Target, a DUF4327 domain-containing protein from Pleurocapsales: MTNQVAHPMVKFQRKLSSLVSSKAIKPNDPLWKLALLYGDDWAFWKKELLDFGFTMQDPVSEVLLVEAWDEE

Starting antibody Fv: VH: EVQLVQSGAEVKKPGSSVKVSCKASGGTLKNSNISWVRQAPGQGLEWMGVIRLIRRSTNYAQKFQGRVTITADESTSTAYMELSSLRSEDTAVYYCARAQRRGTVIDSWGQGTLVTVSS VL: NFMLTQPHSVSESPGKTVTISCTRSSGSIGDNEVQWYQQRPGSAPTTVIYENNKRSSGVPDRFSGSIDSSSNSASLTISGLKTEDEADYYCQSLEDFNYLLVFGGGTKLTVL

The site centred on a target helix carrying Lys46, Lys47, Leu50, Asp51 and Phe52, and the following loop from Gly53 to Gln57. Binder residues are labelled heavy or light and numbered sequentially along each chain; unlabelled residues are the target's. The structures and the effect of every substitution came from computer prediction, not measurement.

Light Y99W, in CDR-L3, ranked better and became the running best. Tryptophan kept tyrosine's hydrogen bond to the Leu50 backbone and its packing against Gly53 and Thr55, while heavy Asn33 gained a bond to the Asp51 backbone. The larger ring may have fitted better, though its own contacts were unchanged.

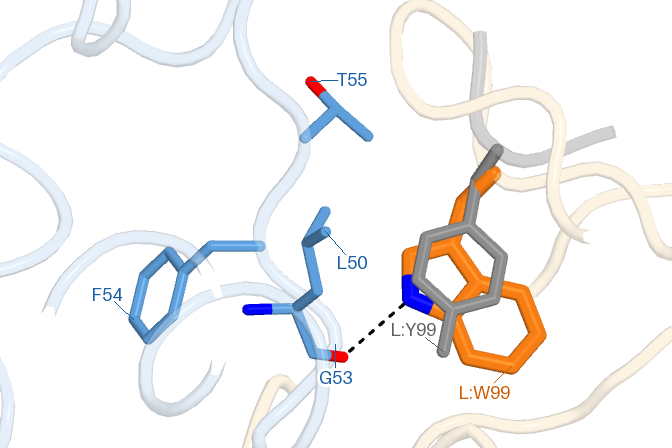
Light Y99W near target Leu50, Gly53 and Thr55, with the old side chain gray, the new one orange and target residues blue. Each close-up shows one of several predicted models, with close polar atoms joined by dashes; the text counts only contacts that most of the models share.

Heavy K30R, I54Q and T104A with light N32P were predicted to weaken binding. Heavy Arg30 lacked lysine's salt bridge to Asp70, heavy Gln54 lost contact with Trp69, and heavy Ala104 gave up both Leu50 packing and hydrogen bonding to Asp51. Light position 32 stayed peripheral. No single substitution could be blamed.

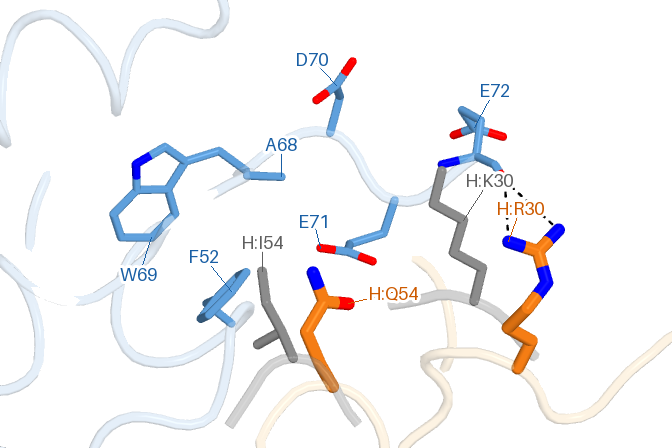
Heavy I54Q and K30R near target Phe52, Trp69, Asp70 and Glu72.

Light N98T ranked worse. The CDR-L3 asparagine had hydrogen-bonded to Gln57, whereas threonine only grazed Thr55, probably because its hydroxyl could not reach as far as the amide.

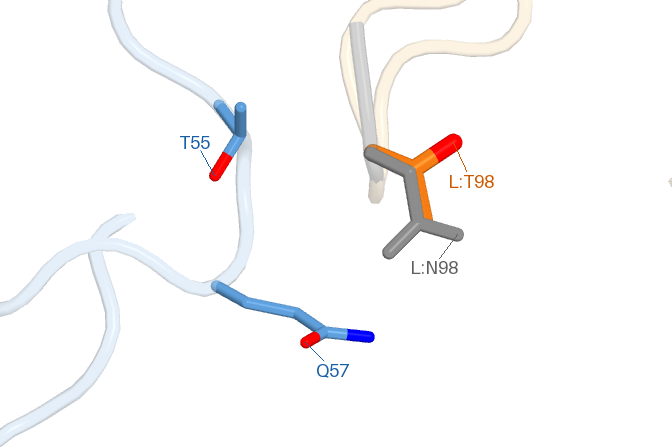
Light N98T beside target Thr55 and Gln57.

Light L94S left the ranking about the same and was not kept. Serine lost leucine's hydrophobic contact with Leu50. Either that contact mattered little, or shifts elsewhere, including a new salt bridge from heavy Arg52 to Asp58, compensated.

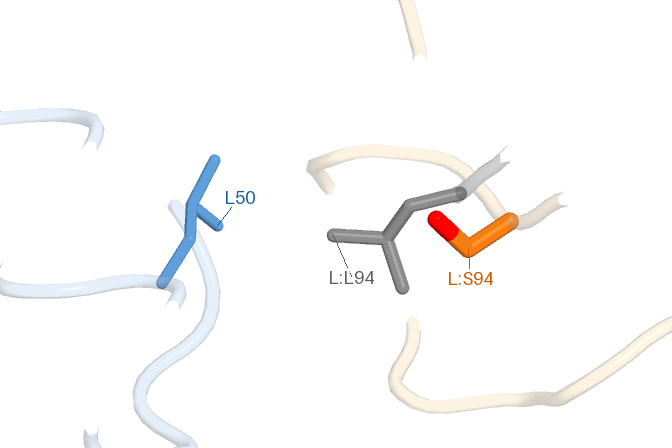
Light L94S beside target Leu50.

With light F97M, predicted binding was essentially unchanged, so phenylalanine stayed. Methionine covered the same Trp32, Met56 and Gln57 patch and added a backbone hydrogen bond to Thr55, suggesting that a flexible hydrophobic side chain could stand in for the ring.

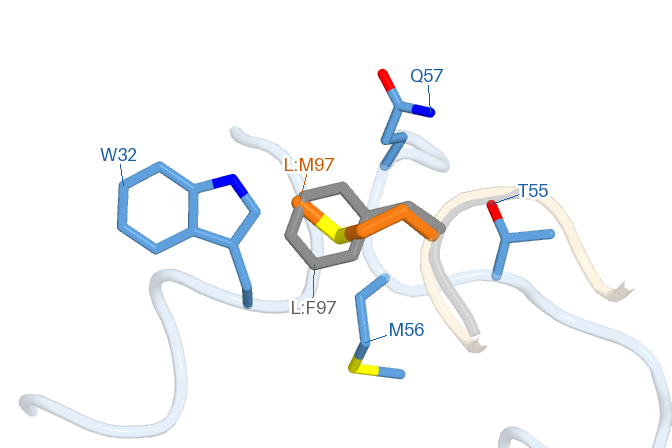
Light F97M among target Trp32, Thr55, Met56 and Gln57.

Heavy G103E, in CDR-H3, made the modelled interaction much weaker. Glycine's backbone had hydrogen-bonded to Asp51. Glutamate found no lasting partner, and heavy Asn33 and heavy Thr104 also lost bonds to Asp51. Added bulk may have displaced the loop, with the negative charge a further liability near an aspartate.

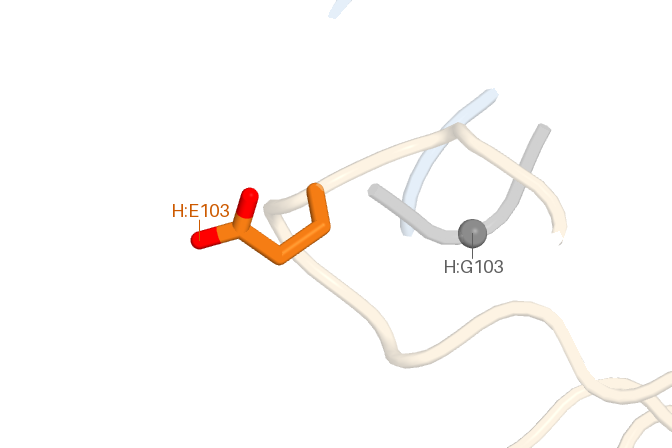
Heavy G103E, with the old binder laid onto the new pose and no target residue close enough to draw.

Light N32L, in CDR-L1, ranked worse. Asparagine had only brushed Lys46 and Leu50, and leucine made no consistent contact. So small a local change did not explain the result.

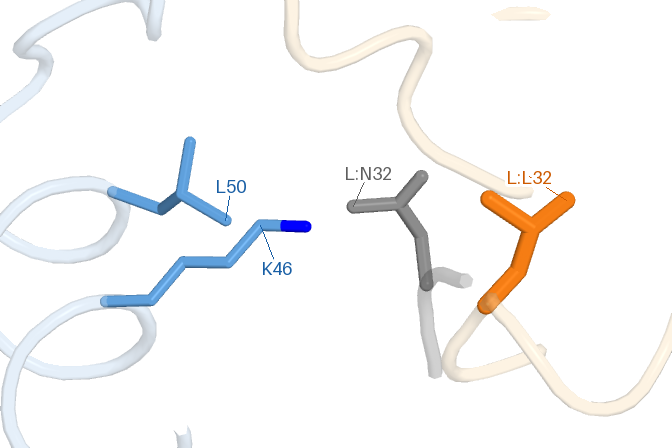
Light N32L near target Lys46 and Leu50.

The heavy G103T variant was predicted to bind more weakly. Threonine lost the backbone bond to Asp51, and new hydrogen bonds from heavy Arg102 to His7 and Trp69 did not make up the difference. Since threonine is neutral, charge was probably not the only issue at this position.

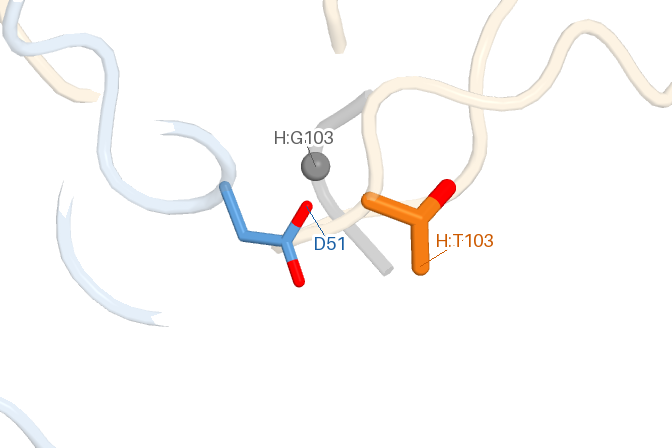
Heavy G103T beside target Asp51.

Heavy G103K ranked worse. Despite its complementary charge, lysine formed no salt bridge with Asp51 and lost the backbone bond, although heavy Arg102 paired with Glu71. In this background, glycine's small size or flexibility seemed to help the loop reach Asp51.

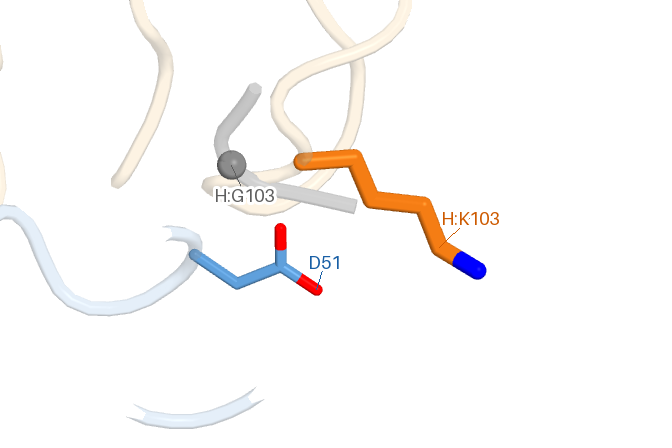
Heavy G103K beside target Asp51.

Heavy R55F, in CDR-H2, was predicted to weaken binding. Arginine had formed salt bridges with Asp58 and Glu62 and hydrogen-bonded to the Gly53 backbone. Phenylalanine retained only the packing against Phe54, apparently a poor exchange beside acidic residues.

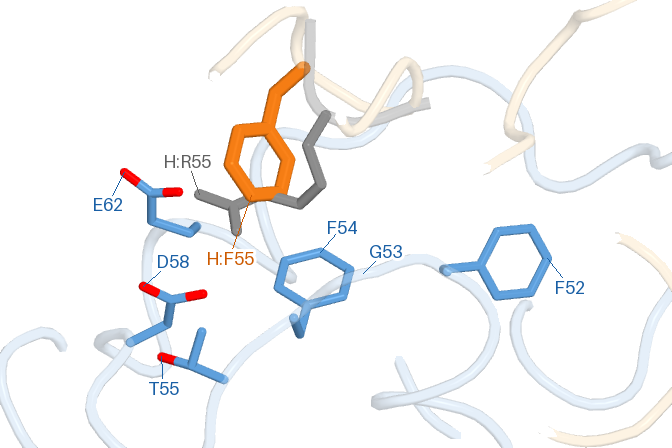
Heavy R55F near target Gly53, Phe54, Asp58 and Glu62.

Heavy R52F, in the same loop, made the modelled interaction much stronger and joined light Y99W in the running best. Phenylalanine gave up arginine's hydrogen bond to the Gly53 backbone but still lay against that residue and now reached target Phe52. Heavy Arg55 also gained contact with target Phe52, while losing its Asp58 salt bridge. An aromatic ring next to a glycine offers a flat, largely nonpolar surface, which plausibly suited another ring better than a charge.

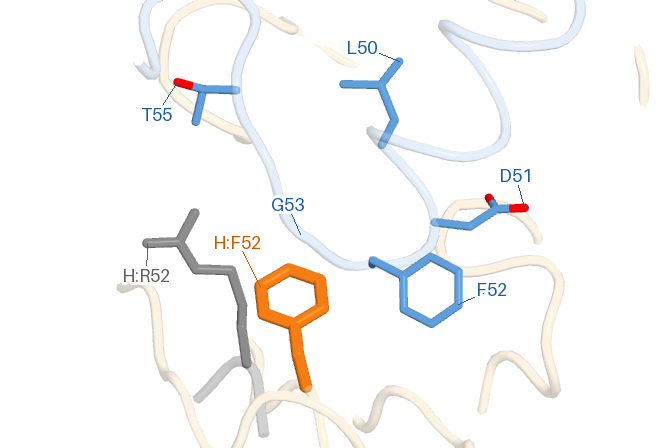
Heavy R52F near target Asp51, Phe52 and Gly53.

Heavy R101K and R102A with light D31A and D96S ranked far worse. Light Ser96 kept the backbone pairing with Met56 but lost the Lys46 salt bridge and the packing against Lys46 and Met56. Light Ala31 preserved its backbone bond to Lys46, and both heavy arginines had only skimmed Asp51. Light D96S was therefore the likeliest cause, though it was not isolated.

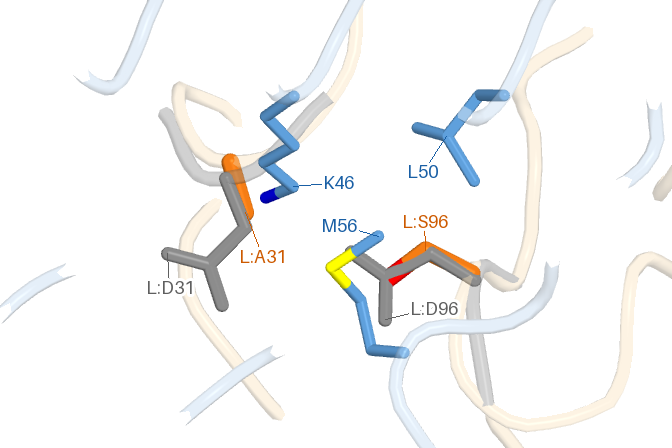
Light D96S and D31A near target Lys46, Leu50 and Met56.

Heavy R98Y, at the base of CDR-H3, was predicted to weaken binding. Neither residue engaged the target consistently, so the effect was presumably indirect. Heavy Lys30, heavy Asn31 and heavy Asn33 all lost hydrogen bonds to the target backbone.

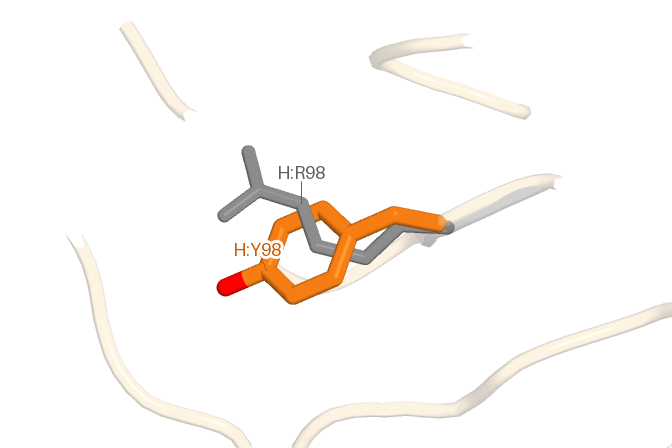
Heavy R98Y, with the old binder laid onto the new pose and no target residue within drawing distance.

Light W99E ranked far worse. Tryptophan had bonded to the Leu50 backbone and rested on Gly53; with glutamate, the binder could not be reliably placed at all. A carboxylate offers neither a broad ring nor a hydrogen-bond donor, which may explain the drop.

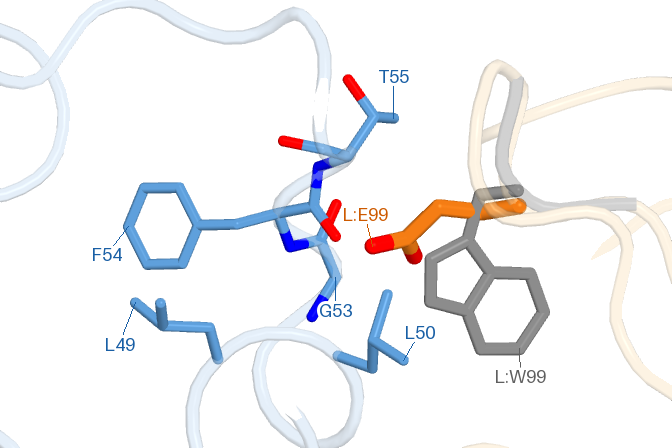
Light W99E laid onto the earlier design's pose, near target Leu50, Gly53 and Thr55.

The heavy T104K variant was predicted to bind much more weakly. Lysine gained a salt bridge to Asp51 but abandoned threonine's packing on Leu50, and light Asp31 lost its backbone bond to Lys46. Fitting in the longer side chain may have cost more than the charge pair returned.

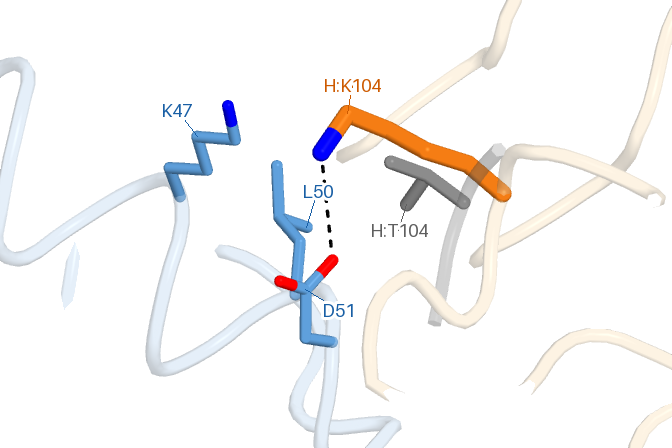
Heavy T104K near target Lys47, Leu50 and Asp51.

Heavy R55K, R98Y and G103N with light F97L ranked better, and all four entered the running best. Heavy Lys55 lay along target Phe52, Gly53 and Phe54 without arginine's hydrogen bonds. Light Leu97 lost Trp32 but held Met56 and Gln57 and added a backbone bond to Thr55. Heavy Tyr98 and heavy Asn103 had no stable contacts, yet nearby heavy Arg101 gained a salt bridge to Glu48 and packing on Asp51, suggesting a rearranged CDR-H3.

No one substitution could take the credit, and context evidently mattered, since heavy R98Y alone had ranked worse. Heavy Gly103 had also already lost its Asp51 bond in the preceding running best, perhaps making it cheaper to replace.

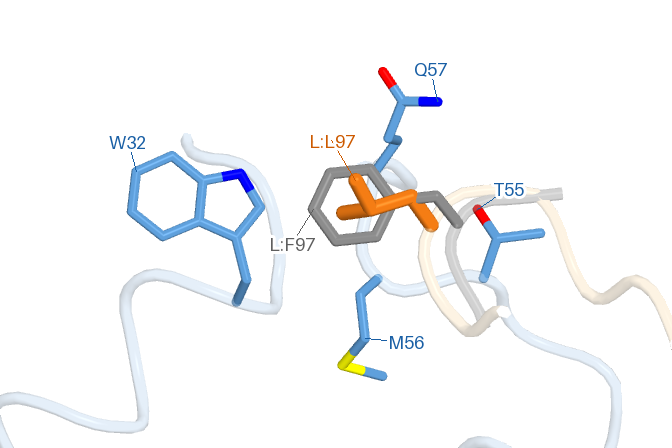
Light F97L among target Trp32, Thr55, Met56 and Gln57.

Light D96I was predicted to weaken binding sharply. Aspartate had combined the Lys46 salt bridge, packing on Leu50 and backbone pairing with Met56, while isoleucine yielded no trustworthy binding arrangement. Together with the serine-containing variant, this suggested that the negative charge mattered.

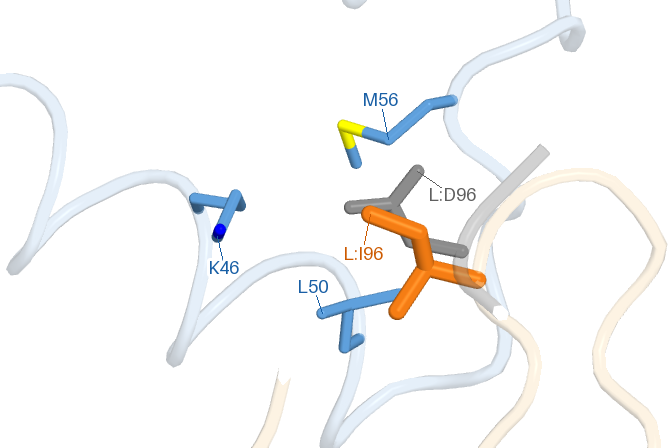
Light D96I near target Lys46, Leu50 and Met56.

Heavy N31R and R101S with light N53S and W99Y ranked far worse. Heavy Ser101 lost all of arginine's contacts, with Glu48, Asp51, Phe52 and Trp69. Heavy Arg31 gained a salt bridge to Asp70 but dropped the bond to the Glu71 backbone. Light Tyr99 touched Leu50 without hydrogen-bonding to it, and light position 53 stayed off the interface. The loss of heavy Arg101 looked most damaging, but the effects could not be separated.

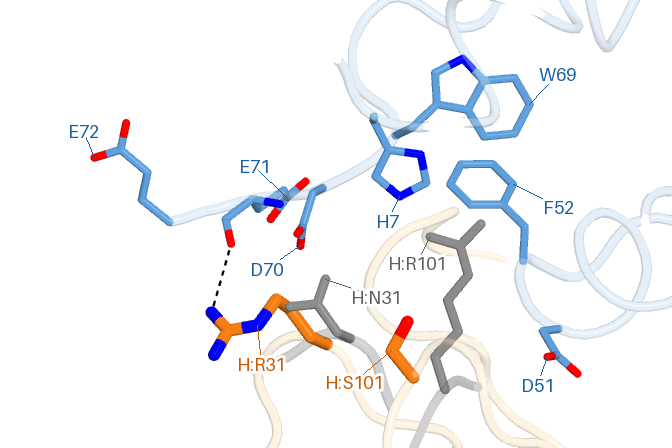
Heavy N31R and R101S near target Asp51, Phe52, Trp69, Asp70 and Glu71.

The overall best design carried heavy R52F, R55K, R98Y and G103N with light F97L and Y99W, and ranked far better than the start: VH: EVQLVQSGAEVKKPGSSVKVSCKASGGTLKNSNISWVRQAPGQGLEWMGVIFLIKRSTNYAQKFQGRVTITADESTSTAYMELSSLRSEDTAVYYCAYAQRRNTVIDSWGQGTLVTVSS VL: NFMLTQPHSVSESPGKTVTISCTRSSGSIGDNEVQWYQQRPGSAPTTVIYENNKRSSGVPDRFSGSIDSSSNSASLTISGLKTEDEADYYCQSLEDLNWLLVFGGGTKLTVL

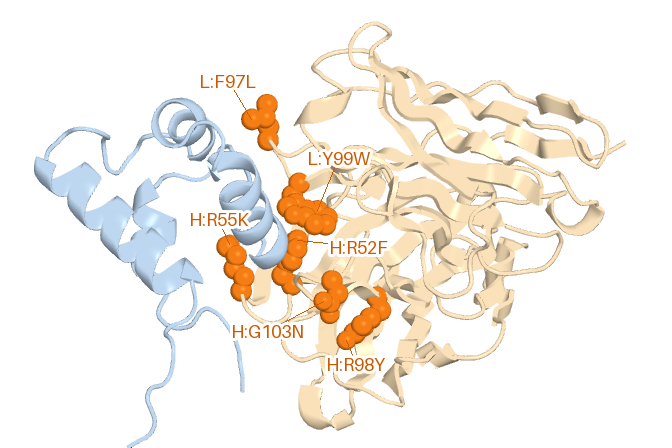
The final complex, with the target pale blue, the binder pale orange and side chains that differ from the start as orange spheres.

Against this target, the predictions favored aromatic cover where the helix met the loop: phenylalanine at heavy 52 against target Phe52 and Gly53, and tryptophan at light 99 donating a hydrogen bond to the Leu50 backbone. They also favored aspartate at light 96 facing Lys46, asparagine at light 98 reaching Gln57, and a long basic side chain at heavy 55, while light 97 appeared to accept several hydrophobic residues. Complementary charges completed the modelled interface, with light Glu33 and light Glu51 at Lys47, and heavy Arg101 and heavy Arg102 at Glu48.

The predictions disfavored removing the acid at light 96, putting glutamate at light 99 or heavy 103, and placing lysine at heavy 104 even though it formed a salt bridge. Heavy 98 and heavy 103 appeared to depend on the surrounding sequence, as changes there ranked worse alone and were carried forward only in combination.